The target is a DUF427 domain-containing protein from Rhodobacterales.

Target sequence: MDHAITLRKAGGTWTLRAGGAVLAESTTALELTEKNAPPQIYFPCRDVAMALLEPSNHTSHCDHKGTAHYFSIITKSTKLANVASGYANPTEALAAIKDHVTFQTSDQVTVERI

Starting minibinder sequence: DERLRRLMRRFRREFRRFRRRRRRLRSSPGSGNLARLLRRMEDFERAYLGGNVESFRRWLRQFRIFTRAFEEYFEQ

A model of the two together, with the target as the first chain:
Amino acid sequence: MDHAITLRKAGGTWTLRAGGAVLAESTTALELTEKNAPPQIYFPCRDVAMALLEPSNHTSHCDHKGTAHYFSIITKSTKLANVASGYANPTEALAAIKDHVTFQTSDQVTVERI
Amino acid sequence: DERLRRLMRRFRREFRRFRRRRRRLRSSPGSGNLARLLRRMEDFERAYLGGNVESFRRWLRQFRIFTRAFEEYFEQ
């Protein structure tokens, strides 16, 4: 039984702000939409300040996407635990999200089109 | 390729200016994650040594995003 997952170009310019600083800005972000979940914006890693992302030993698994690997964001004053994630080996259907990261939004983490 | 060499010289000059700035910030009283972020900057700068042209372009984009974020955190 398959979940309907749609992957498309997000369009426009997207930014990720964490702890007051812009850590990503991209015109080539992808939007992933799936049943019963908010859309997720995937930033290509080349457009993300990856040096400010600290790899975590946390993982999760989705049969439709693969195994997600998590990162914490290092900000000026704190560490935002496990807010970033990506798929090193996504399923064939979602191969385009390889080398992309998405972010869980909160009062400290904002994803916006500008 | 002479155009590529000029571009690399210009960016190398920008790297030296950034390294001097970073060194001065290490001398200041720490705040929050400053020391941690400075260490990650050092690791990032080290990672380019010996790369090729394509790696240089990727590195340069990463470097600019990182320094912009660092400035927003510590130099407003």

All structures and outcomes here are computed, not measured: each complex is predicted and then scored at its interface.

What does Gln62Glu, in the binder's third helix, do to the starting design?

Prediction: It is expected to diminish binding. Gln62 hydrogen-bonds to the backbone of target Cys45, Arg46, Val48 and Met50, whereas Glu62 only rests against Arg46. A likely reason is that a carboxylate cannot donate hydrogen bonds to backbone carbonyls. The start remains the parent sequence, the best so far, on which new mutations are made.

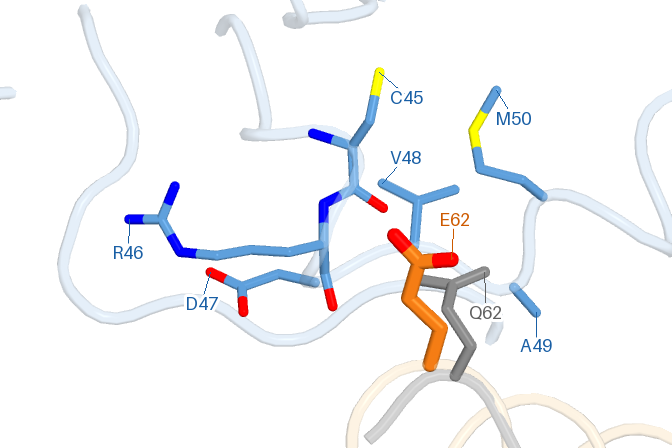
Gln62Glu beside target Cys45 through Met50, with the old side chain gray, the new one orange and target residues blue. In every panel, a dashed line is a polar contact in that particular model; the text follows the consensus of the predictions, so the two can differ.

How does Glu72Gln/Tyr73Glu, near the end of that helix, fare?

Prediction: It scores below the parent sequence. Gln72 keeps the contacts with target Ala21 and Val22. Glu73 gains a hydrogen bond to the target's Gly20 backbone but loses tyrosine's contacts with Ala18, Gly19 and Ala21, suggesting that a ring covers these small residues better.

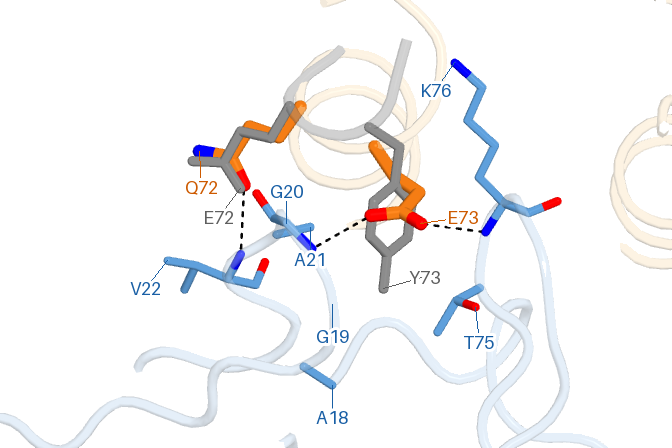
Glu72Gln/Tyr73Glu with target Ala18 through Val22, Thr75 and Lys76.

What follows from Leu37Phe/Arg68Lys/Ala69Glu?

Prediction: The design scores far below the parent sequence, and cannot be placed reliably on the target. In the parent, Leu37 of helix 2 lies against target Leu52 and Ile74, Arg68 pairs with target Glu25, and Ala69 grazes a nonpolar patch. Crowding or a buried charge could be responsible.

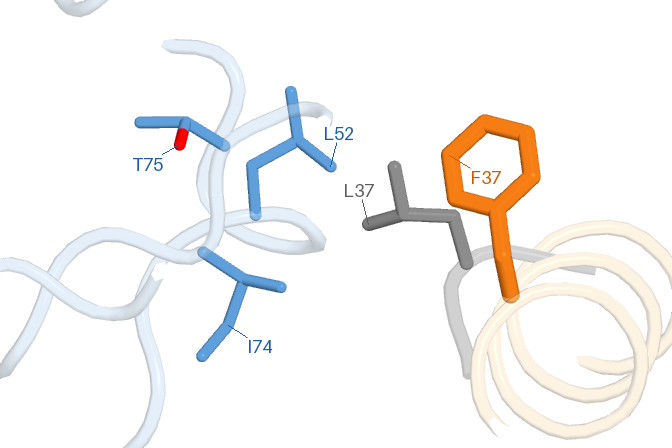
Leu37Phe, overlaid on the parent's pose, near target Leu52, Ile74 and Thr75.

What happens when Gln62Asn/Tyr73Ala shortens two side chains in helix 3?

Prediction: Modelled binding diminishes sharply, and the binder's position becomes uncertain. Asparagine may not reach the target backbone as glutamine does, and alanine has no ring to cover target Gly19 and Ala21.

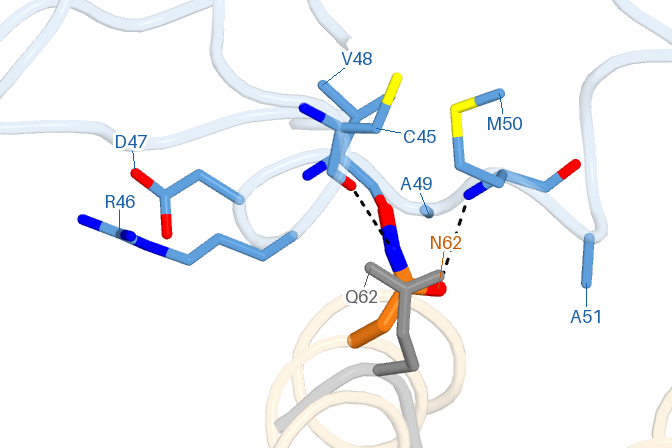
Gln62Asn beside target Cys45 through Ala51.

And Gln62Glu/Tyr73Ser, at the same positions?

Prediction: This design falls far below the parent sequence, with no dependable bound arrangement. Glu62 alone already forfeits hydrogen bonds to the target backbone, and removing the ring at 73 plausibly weakens a second anchor.

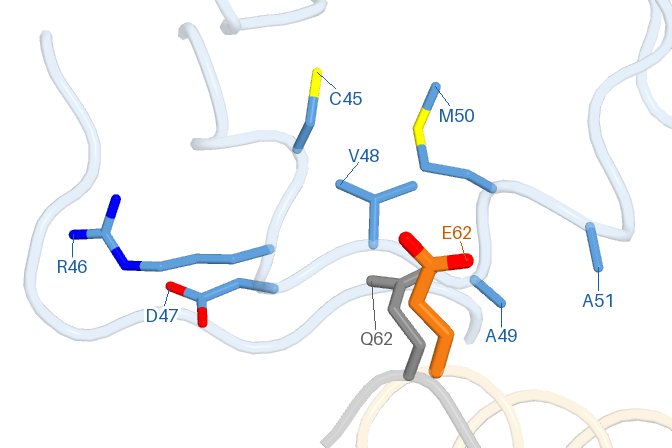
Gln62Glu beside target Cys45 through Ala51.

How does Arg40Glu/Arg61Phe/Gln62Lys compare with the parent sequence?

Prediction: It scores far lower, and its contacts cannot be assigned with confidence. The parent's Arg40 bonds to the target backbone beside Glu54, where a glutamate might be repelled. Phe61 cannot keep arginine's salt bridge with target Asp47, and lysine may fit poorly in Gln62's site.

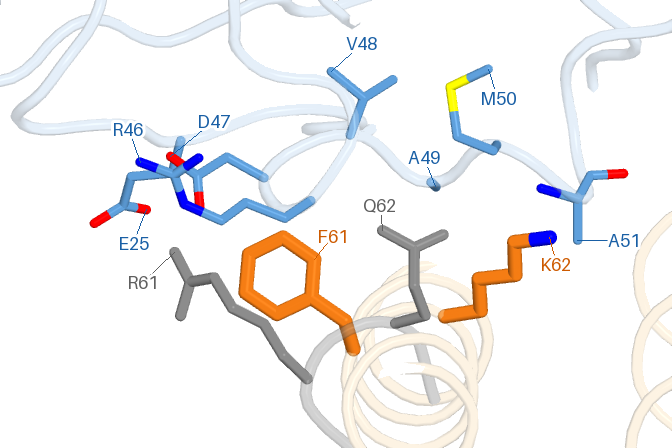
Arg61Phe/Gln62Lys, overlaid on the parent's pose, with target Glu25 and Arg46 through Ala51.

What is the effect of a larger ring in helix 3, Phe66Trp?

Prediction: The mutation is predicted to diminish binding. Trp66 keeps target Ala51 and Leu52 and adds Ala49, but binder Arg61 and Arg68 lose their bonds to target Glu25, and binder Asn33 its backbone bond to Lys76. The extra bulk may disturb how the helices sit.

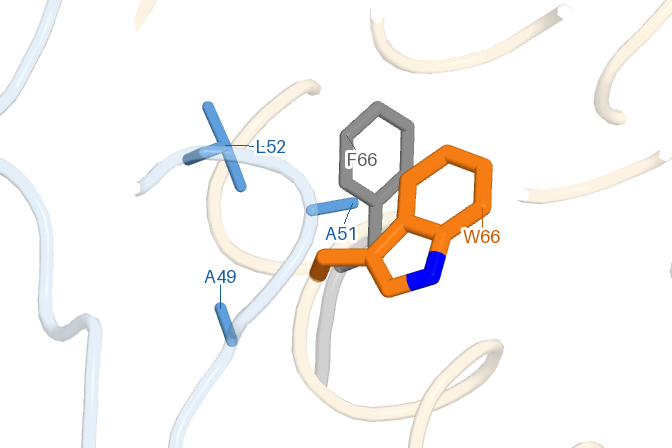
Phe66Trp against target Ala49, Ala51 and Leu52.

Where does Ala69Phe/Glu72Asn land?

Prediction: Far below the parent sequence, with no trustworthy placement. Ala69 sits close to target Ala21, Val22, Leu23 and Leu52, perhaps leaving no room for a ring. The shorter Asn72 might also miss Glu72's hydrogen bond to the target's Val22 backbone.

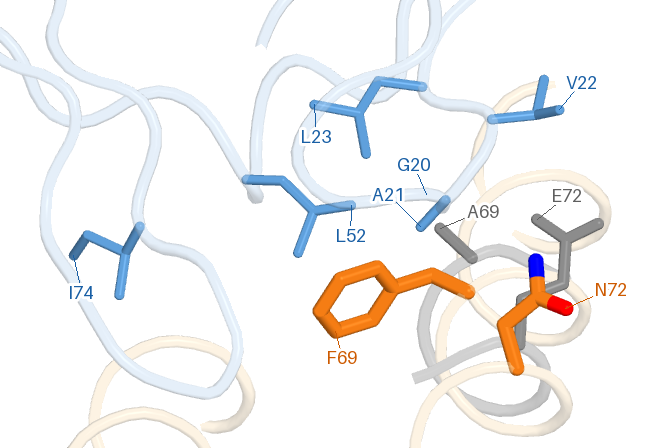
Ala69Phe/Glu72Asn with target Gly20 through Leu23, Leu52 and Ile74.

What comes of Gln62Asp/Tyr73Gln/Phe74Val?

Prediction: Binding is expected to diminish greatly, and the modelled complex is unreliable. Aspartate cannot donate Gln62's hydrogen bonds, and the rings that touched target Lys76 are gone. Any of these changes could contribute.

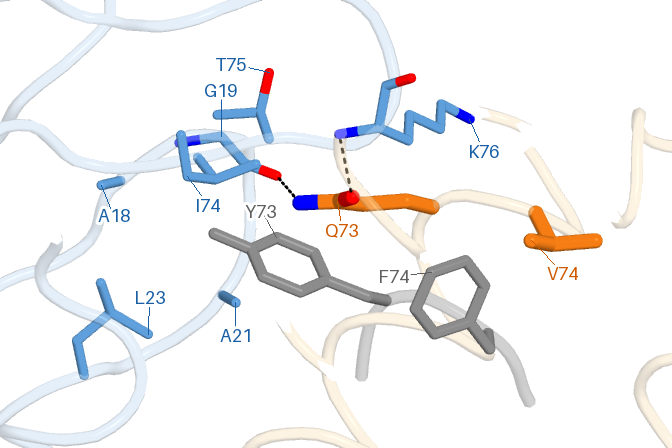
Tyr73Gln/Phe74Val near target Ala18, Gly19, Ala21 and Ile74 through Lys76.

What does exchanging isomers in helix 3, Ile65Leu, do?

Prediction: It is predicted to boost binding greatly. Leu65 still lies against target Asp47, Val48 and Ala49 but leaves Leu23, while binder Arg68 gains contact with target Val22 and binder Arg36 is no longer near the like-charged Lys79. These modest shifts do not fully explain the gain, and leucine's greater helix propensity may help. This design becomes the parent sequence.

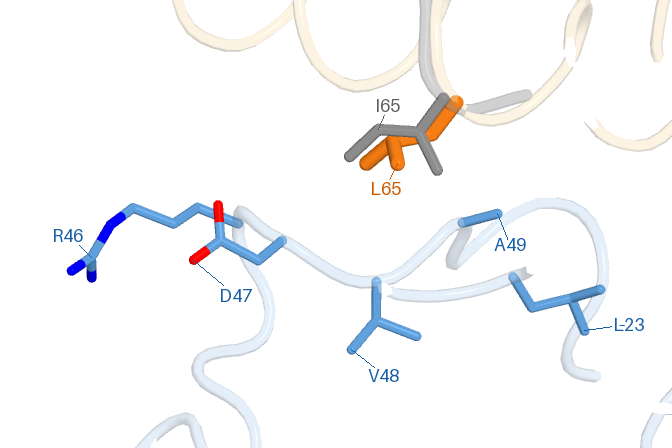
Ile65Leu with target Leu23 and Arg46 through Ala49.

With Leu65 in place, how does Phe44Lys/Arg61Pro/Phe66Ile fare?

Prediction: It scores far below the parent sequence. Lys44 loses phenylalanine's contact with target Ala51, and Ile66 touches target Ala49 and Ala51 instead of Leu52. Pro61 gives up the bonds to target Glu25 and Asp47, and may also distort helix 3.

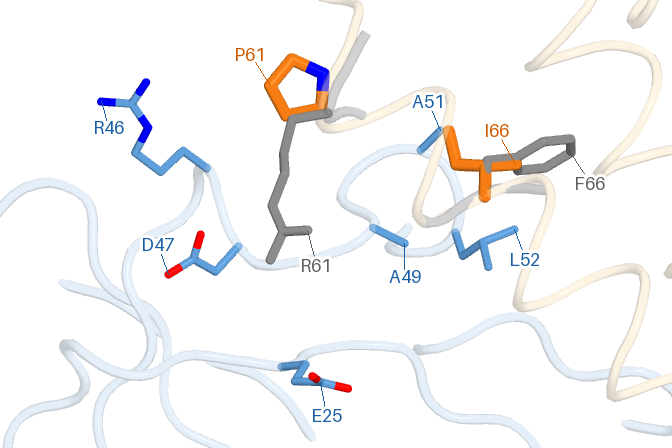
Arg61Pro/Phe66Ile near target Glu25, Arg46, Asp47, Ala49, Ala51 and Leu52.

What results from Gln62Ser/Glu72Gln?

Prediction: The design scores above the parent sequence and replaces it. Ser62 retains hydrogen bonds to the backbone of target Val48 and Met50, and its own backbone bonds to that of Arg46, suggesting that a small donor allows a close approach. Gln72 keeps glutamate's contacts with target Ala21 and Val22. Neither mutation is tested alone, so the gain belongs to the pair.

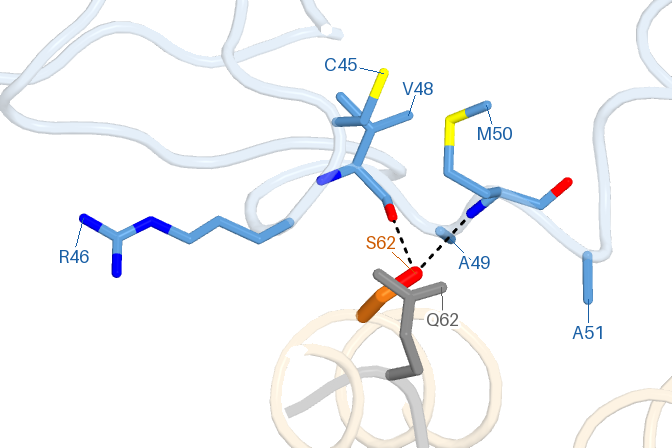
Gln62Ser beside target Cys45, Arg46 and Val48 through Ala51.

How does the new parent sequence respond to Arg58Tyr/Ser62Tyr?

Prediction: Computed binding diminishes steeply. Tyr58 trades a salt bridge with target Asp99 for contact with Arg46, and Tyr62 leans on target Val48 and Ala49 without serine's hydrogen bonds. The binder shifts, perhaps to accommodate the rings, and its Asn33 loses contacts along target Ile74 to Lys76.

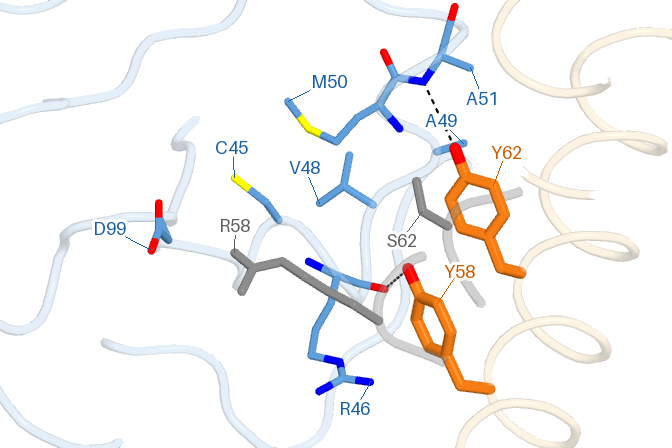
Arg58Tyr/Ser62Tyr with target Arg46, Val48, Ala49 and Asp99.

What about Ser62Asn/Phe66Ser/Phe74Leu?

Prediction: This design scores far below the parent sequence. Asn62 bonds to the target backbone but loses serine's link to Met50. Ser66 gives up target Leu52 while hydrogen-bonding to the Ala51 backbone, and Leu74 only brushes target Lys76. Other contacts come and go, leaving the size of the drop unexplained.

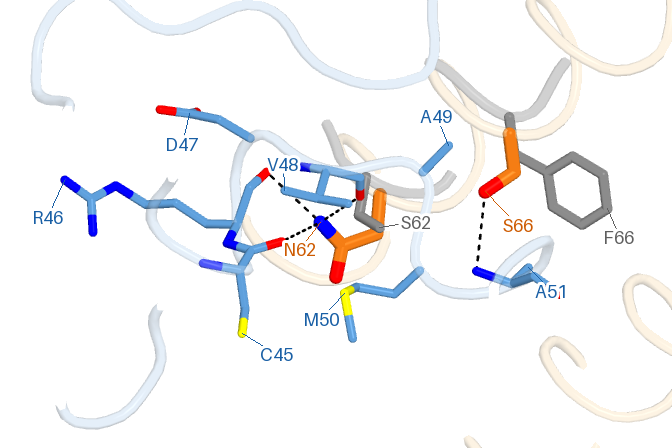
Ser62Asn/Phe66Ser beside target Cys45 through Ala51.

What does Asn33Tyr/Arg36Met/Arg40Leu do along helix 2?

Prediction: It greatly diminishes predicted binding. The new side chains all touch the target, but Asn33's hydrogen bonds to the backbone of target Thr75, Lys76 and Thr78 disappear, as do Arg40's backbone bonds and both arginines' salt bridges with target Glu54. Nonpolar packing seems a poor substitute for this polar network.

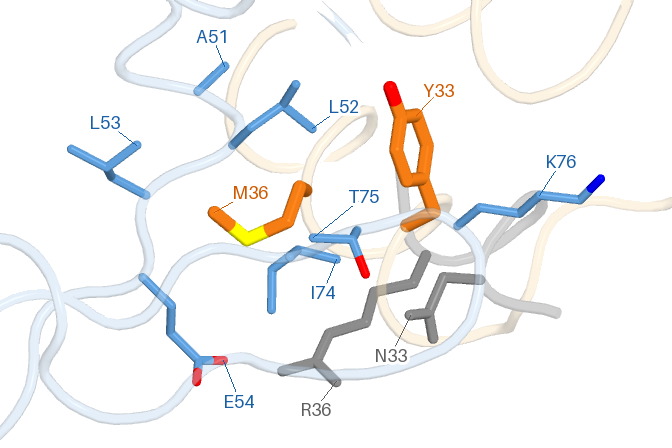
Asn33Tyr/Arg36Met with target Ala51 through Glu54 and Ile74 through Lys76.

Where does Leu25Val/Arg58Asp/Phe66Ser stand?

Prediction: It scores above the parent sequence, and all three mutations are carried forward. Position 25, in helix 1, has no lasting target contact before or after. Asp58 loses the salt bridge to target Asp99 but lies against Arg46, whose charge may suit it. Ser66 keeps target Ala49 and Leu52 and hydrogen-bonds to the Ala51 backbone. Ser66 also appeared in a much poorer design, and no single mutation can take the credit.

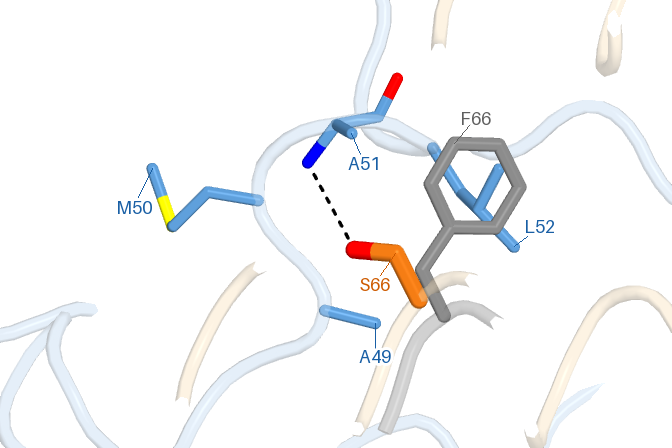
Phe66Ser against target Ala49 through Leu52.

How does Met41Ile/Arg61Gln compare?

Prediction: It scores below the parent sequence. Ile41 touches target Leu52 as methionine did, though binder Ser66 loses that contact. Gln61 replaces the salt bridge to target Asp47 with a hydrogen bond, and bonds to the backbone of Arg46 instead of Glu25. The lost positive charge may matter, but it is not tested alone.

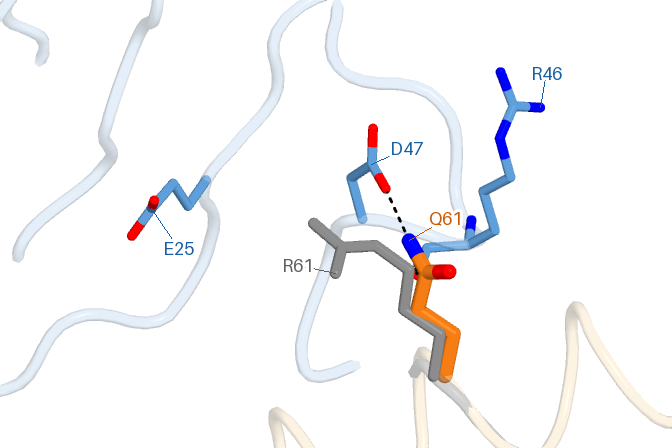
Arg61Gln with target Glu25, Arg46 and Asp47.

The best design overall carries Leu25Val/Arg58Asp/Gln62Ser/Ile65Leu/Phe66Ser/Glu72Gln. It scores far above the start, with a confidently predicted interface.

Final sequence: DERLRRLMRRFRREFRRFRRRRRRVRSSPGSGNLARLLRRMEDFERAYLGGNVESFRDWLRSFRLSTRAFEQYFEQ

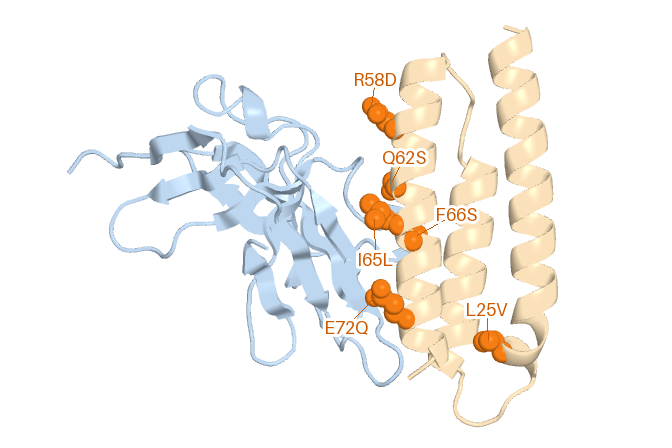
The final complex, with the target pale blue, the binder pale orange and side chains that differ from the start as orange spheres.

The predictions favor a binder that hydrogen-bonds to the target's exposed backbone around a compact nonpolar patch. On helix 3, that means leucine at 65 against target Asp47 to Ala49, the only mutation to bring a gain alone, and a neutral donor at 62, serine or glutamine. Arginine at 61 pairs with target Asp47, and tyrosine at 73 covers target Gly19 and Ala21. Binder Asp58, Ser66 and Gln72 are supported only in combination. On helix 2, Asn33, Arg36 and Arg40 supply polar links, while Leu37, Met41 and Phe44 cover the area around target Ala51, Leu52 and Ile74.

The predictions disfavor glutamate at binder position 62 and tryptophan at 66. Less certainly, since these mutations came with others, they also argue against asparagine, charge or bulk at 62, larger residues at 69, replacing Arg61 or Tyr73, and making the polar contacts of helix 2 hydrophobic.